Substitutions in a minibinder against a bacterial DUF3244 domain-containing protein

The target is a DUF3244 domain-containing protein from bacteria.

Target sequence: MKKLFTILMLSFVMFAGSNIIKAQSCDMLYFCVKYDGKEVDCADRFTTGKITVMAKLSKPVYFTKVTVQADKYNPREGKFEYYKDYEFDTDSDMTYIYFKDIEFNDKGIYRVFLLDPEKNTITSALVEITN

Starting binder sequence: SEELREEAIEYLIENFSDDELLSLIMRLLRFARKHPIVDLEEAFRKFIRFLTPEDREEIEEMAPDPEEQRQLFYAMVIAHPELVQQ

The structures and binding effects described here may be plausible, but all are computed and none is measured.

The first design combines F16->V and E67->L in the binder, and it scores below the starting sequence. F16, in a loop, only grazes target K2, and valine makes no lasting contact. In helix 5, L67 reaches target M9 where glutamate had no partner, and binder L21 also settles against target P75. These added contacts do not explain the decline, and either substitution could be responsible.

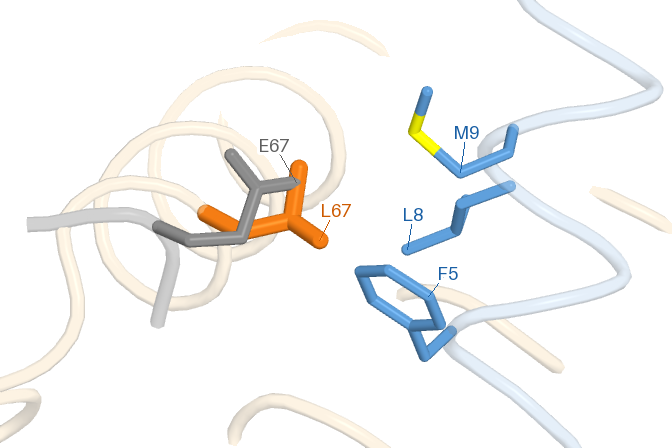
E67->L beside target F5, L8 and M9, with the old side chain in gray, the new one in orange and target residues in blue. The close-ups each come from a single predicted structure, whose polar contacts are dashed; the text goes by what most predictions agree on, which may be fewer bonds.

L22->K, in helix 2, is predicted to be very harmful. The original leucine lies against target K107, and with lysine the binder cannot be placed reliably. A leucine can rest on the hydrocarbon stem of a lysine, whereas a second lysine brings like charges together, which may be the problem here.

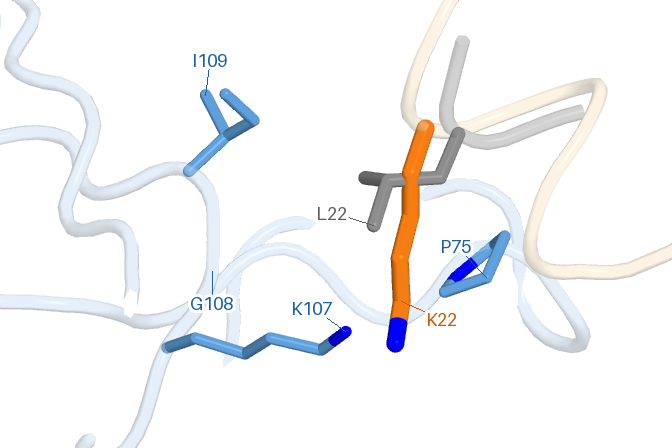
L22->K with target P75, K107, G108 and I109.

With L40->P and H80->N, the design is a poorer predicted binder than the starting sequence. Position 40, in helix 3, has no stable target contact either way, and loop residue N80 keeps the histidine's hydrogen bond and packing with target Y73. Yet the binder shifts: its L21 gains target P75, while its Y11, N15 and L22 lose target L4, K2 and K107, respectively. Proline may distort the helix, though its effect cannot be separated from the asparagine's.

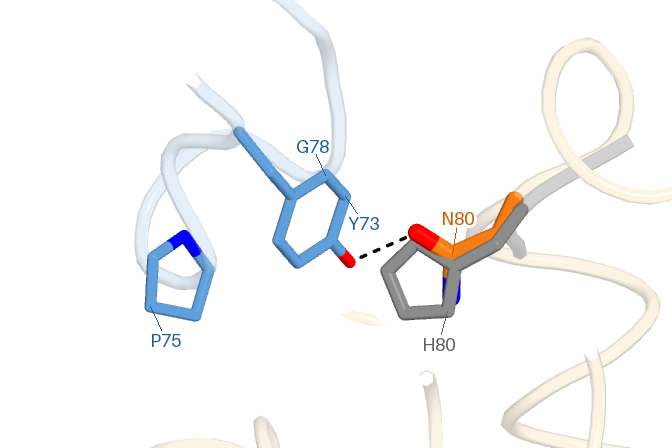
H80->N with target Y73, P75 and G78.

I9->L, in helix 1, scores above the starting sequence. Isoleucine only brushes the target's R76, E77 and G78, while leucine packs against them. Leucine branches farther from the backbone, which probably lets it fit this turn more closely, and it also suits a helix well. This design becomes the current lead, and L9 is carried forward.

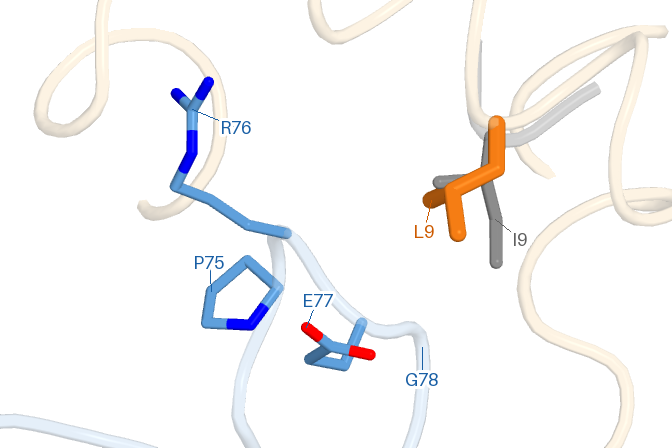
I9->L with target P75, R76, E77 and G78.

Pairing E68->L with I78->V gives a much poorer predicted binder than the current lead. Neither helix 5 position holds a lasting target contact beforehand, and afterward the modelled complex is too uncertain to interpret. The contacts offer no explanation, although a disturbance of the binder's own packing is possible.

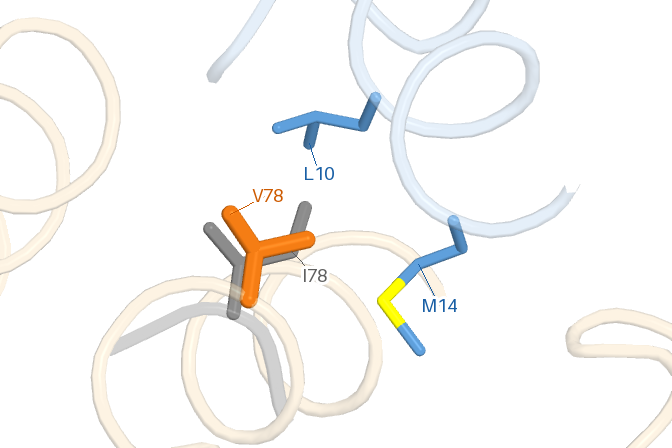
I78->V laid onto the earlier design's pose, with target L10 and M14.

The design carrying I25->F scores far below the current lead. From helix 2, the isoleucine sits against target Y73, P75 and I109, and phenylalanine leaves no dependable binding arrangement. The patch is hydrophobic, but it may have too little room for a rigid aromatic ring.

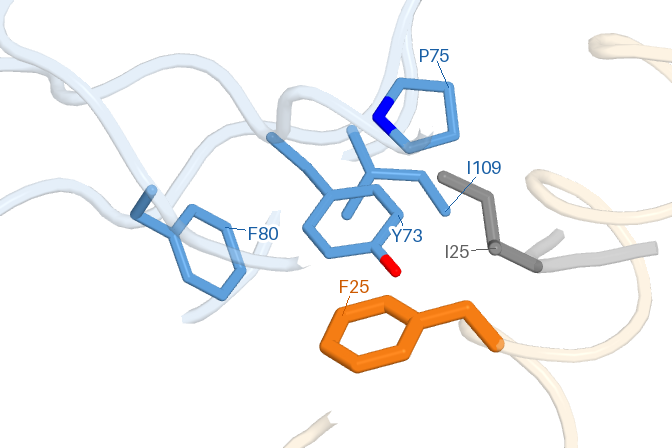
I25->F with target Y73, P75, F80 and I109.

Together, A8->V and Y11->Q in helix 1 are predicted to be harmful. Position 8 moves from target F5 to target L8, and position 11 keeps target L4 but trades F5 for I7. In the shifted complex, binder E2 forms a salt bridge with target K79, and binder F16 and E68 reach target M1. However, binder E14 loses its salt bridge to target K3, and binder L9 and L22 leave target R76 and K107. Polar glutamine may suit this oily stretch poorly, but the bulkier valine could also be the cause.

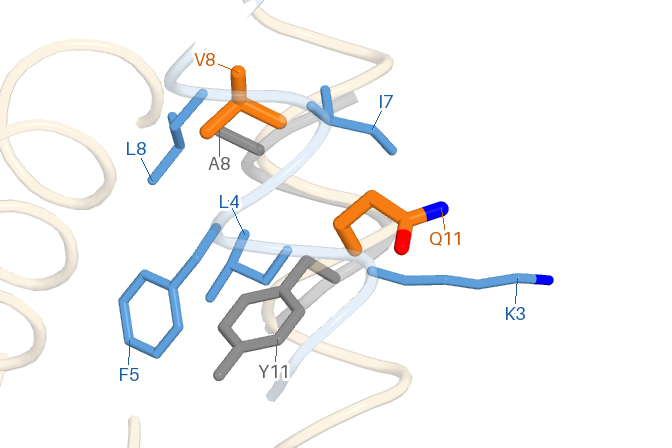
Y11->Q and A8->V with target K3, L4, F5, I7 and L8.

E7->V with R70->Y scores well below the current lead. In helix 1, E7 packs against target F5 and valine does not, while position 70 in helix 5 has no persistent contact in either form. The binder moves, bringing its D18 against target R76 but parting its A8 from target F5 and breaking the bridge from its E14 to target K3. A disturbed hold on the target's N-terminus may account for the drop, with neither substitution singled out.

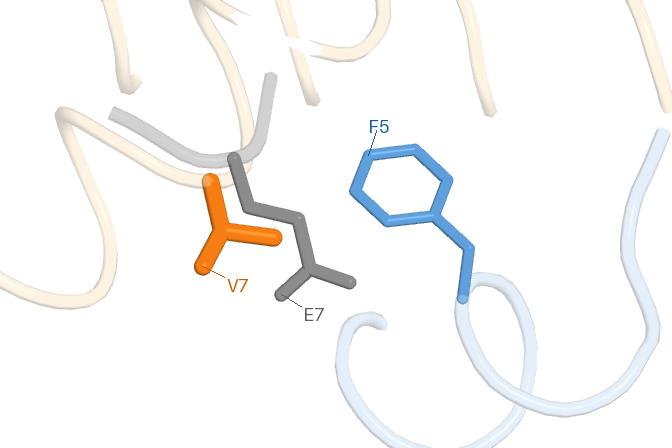
E7->V with target F5.

On its own, L9->H makes a poorer predicted binder. Histidine still packs against target R76 and E77 and adds a hydrogen bond to the R76 backbone, but it gives up G78. As the complex shifts, binder I13, F16 and D18 also gain contacts with R76, while binder A8 loses target F5 and binder E14 loses target K3. The new hydrogen bonds seem to come at the expense of the wider fit that leucine allows.

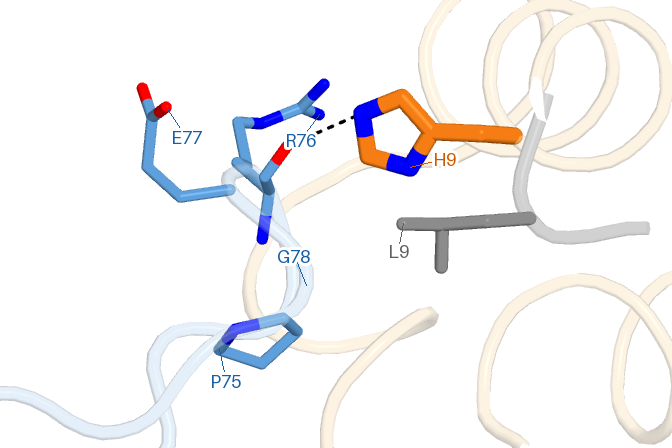
L9->H with target P75, R76, E77 and G78.

The combination of E61->H and L83->A is predicted to be strongly harmful. Position 61, in helix 4, has no lasting target contact before or after. L83, in the binder's terminal loop, nestles against target Y73, F80 and I109, whereas alanine makes only a backbone hydrogen bond to target R111. The binder slides, with its D18 and L21 meeting target P75 and its L22 meeting Y73, while its A8, L9 and E14 lose target F5, R76 and K3. Removing a hydrophobic anchor is the likelier cause, though it is not tested alone.

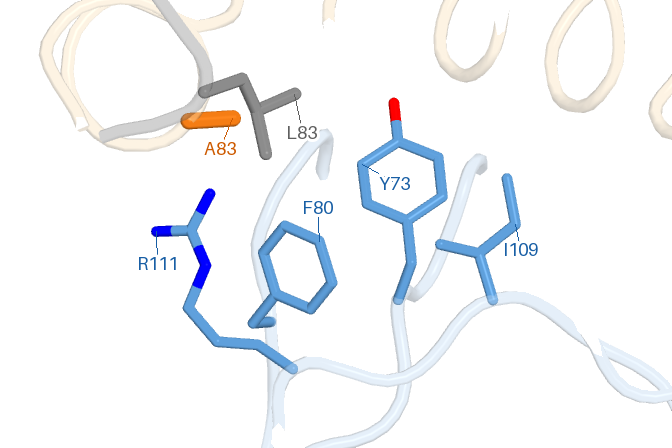
L83->A with target Y73, F80, I109 and R111.

Y74->H, in helix 5, is predicted to be harmless, scoring about level with the current lead. Tyrosine packs against target L10 and histidine has no consistent partner, so that contact appears to contribute little. The current lead keeps Y74.

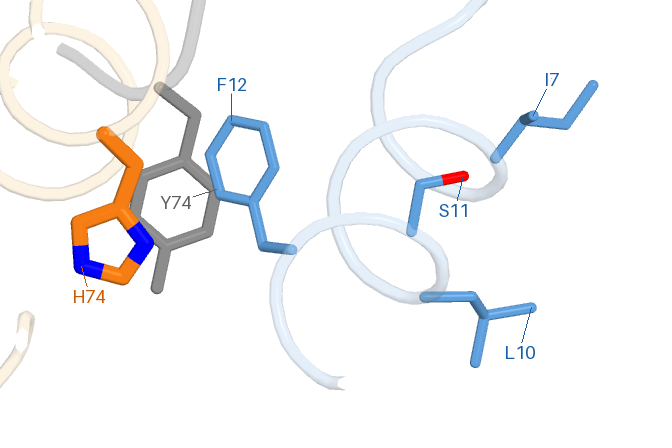
Y74->H with target I7, L10, S11 and F12.

Y11->I and I13->R, both in helix 1, produce a better predicted binder. I11 holds target L4 and exchanges F5 for I7. R13 packs against target R76, as isoleucine did, and adds a hydrogen bond to its backbone, which may offset the closeness of the two positive charges. Binder R5 gains a hydrogen bond to the target G78 backbone, and binder D18 and E68 pack against target R76 and F5, although binder A8 and L9 lose F5 and R76. The credit belongs to the pair, and both enter the current lead.

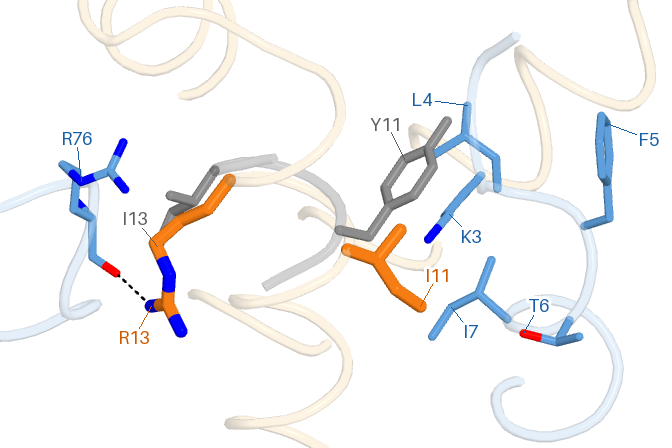
Y11->I and I13->R with target K3, L4, F5, T6, I7 and R76.

A design with E7->D and E67->M scores about the same as the current lead and is not kept. By now binder E7 and E67 only skim target L10 and L8, and neither replacement holds a contact. Binder Q71 also loses its hydrogen bond to the target F5 backbone, with no evident overall cost.

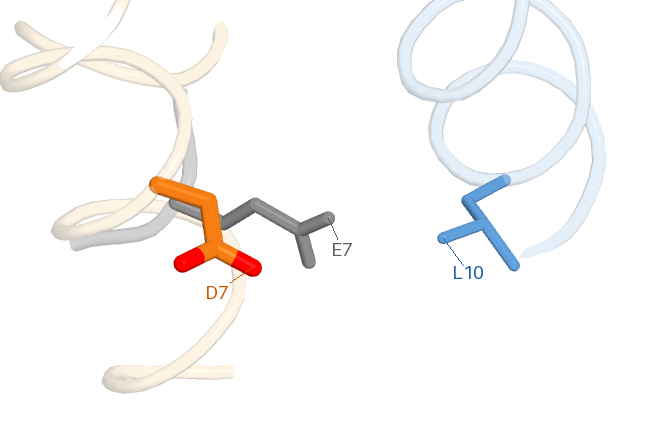
E7->D with target L10.

R33->A together with Q71->V is a far poorer predicted binder. From helix 2, R33 packs and forms a salt bridge with target D44, and hydrogen-bonds to the backbone of target L126. From helix 5, Q71 lies against target L4, F5 and L8 and bonds to the F5 backbone. The shorter replacements keep none of this, and the binder shifts so that its L22, I25 and M26 lose target K107, P75 and G108. Since the F5 hydrogen bond seemed dispensable in the previous design, the loss of R33 or of Q71's packing probably matters more.

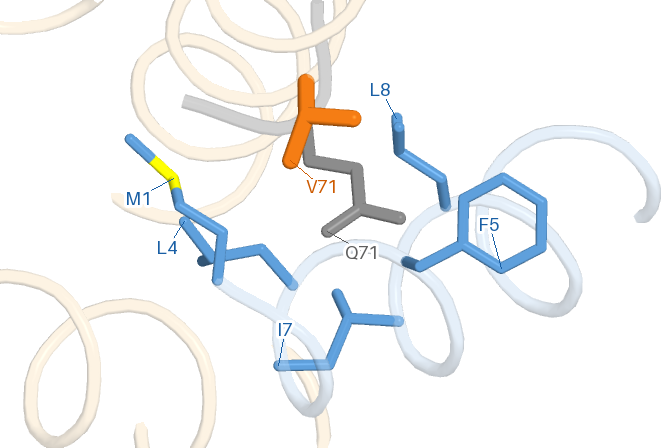
Q71->V with target M1, L4, F5, I7 and L8.

I11->F with I25->T is predicted to be helpful. The phenylalanine gives up target I7 but spreads across M1, K3, L4 and F5, where a broad nonpolar ring plausibly fits well. The smaller threonine keeps target P75 and lets go of Y73 and I109. Binder L21 gains target R76, while binder E68 and Q71 lose target F5 and L8. The ring may drive the gain, but threonine could be helping or merely tolerated. Both pass into the current lead.

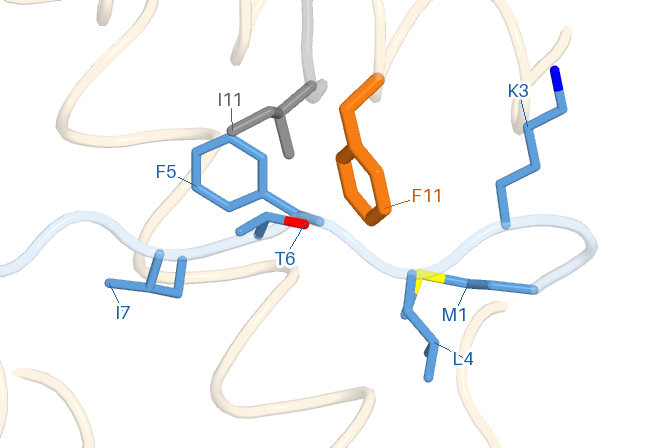
I11->F with target M1, K3, L4, F5, T6 and I7.

D19->E and D39->E yield a design that scores far below the current lead. D19, in helix 2, and D39, in a loop, have only glancing contact with target K107 and F12, and the variant has no trustworthy placement on the target. Such slight contacts do not explain the result. Aspartates often stabilize helix starts and turns, so the longer glutamates may unsettle the binder itself.

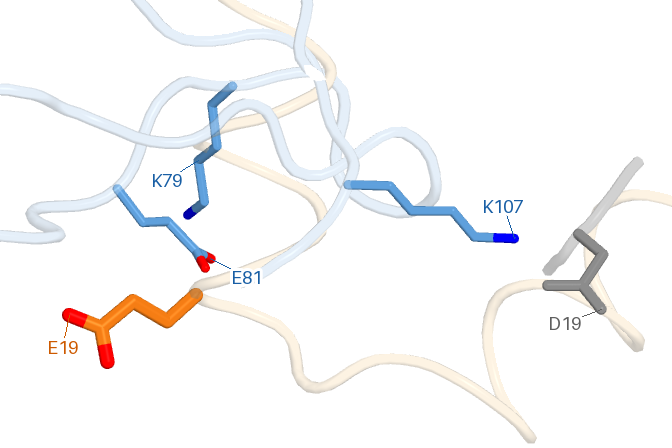
D19->E laid onto the earlier design's pose, with target K79, E81 and K107.

The best design overall carries I9->L, Y11->F, I13->R and I25->T. It is a much better predicted binder than the starting sequence, and its interface is modelled with confidence.

Final binder sequence: SEELREEALEFLRENFSDDELLSLTMRLLRFARKHPIVDLEEAFRKFIRFLTPEDREEIEEMAPDPEEQRQLFYAMVIAHPELVQQ

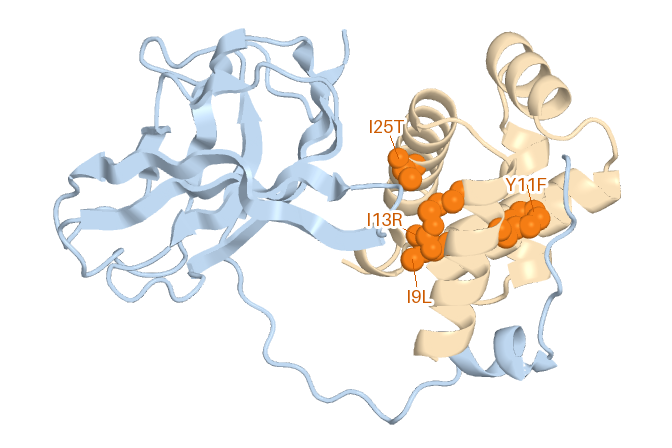
The whole final complex, with the target in pale blue, the binder in pale orange and side chains that differ from the start as orange spheres.

Against this target, the predictions favor a helix 1 that engages both the N-terminus and the turn from R76 to G78. At the N-terminus they prefer a hydrophobic side chain at binder position 11, phenylalanine in the best design, alongside a small A8 and an acidic E14 facing target K3. At the turn they prefer leucine at binder position 9 over isoleucine or histidine. Binder R5 and R13 bond to the backbone there, and binder D18 pairs with target R76.

On the target's strands and neighboring loops, the predictions favor nonpolar packing from binder L22, M26, L29 and L83, with a modestly sized residue at position 25. Around these, binder R30, R33 and E82 form salt bridges with target E128, D44 and R111, and binder H80 hydrogen-bonds to target Y73. The clearest things to avoid are lysine at 22 and phenylalanine at 25. Shortening R33, Q71 or L83, placing proline in helix 3 and lengthening D19 or D39 also look risky, though that evidence comes only from paired substitutions.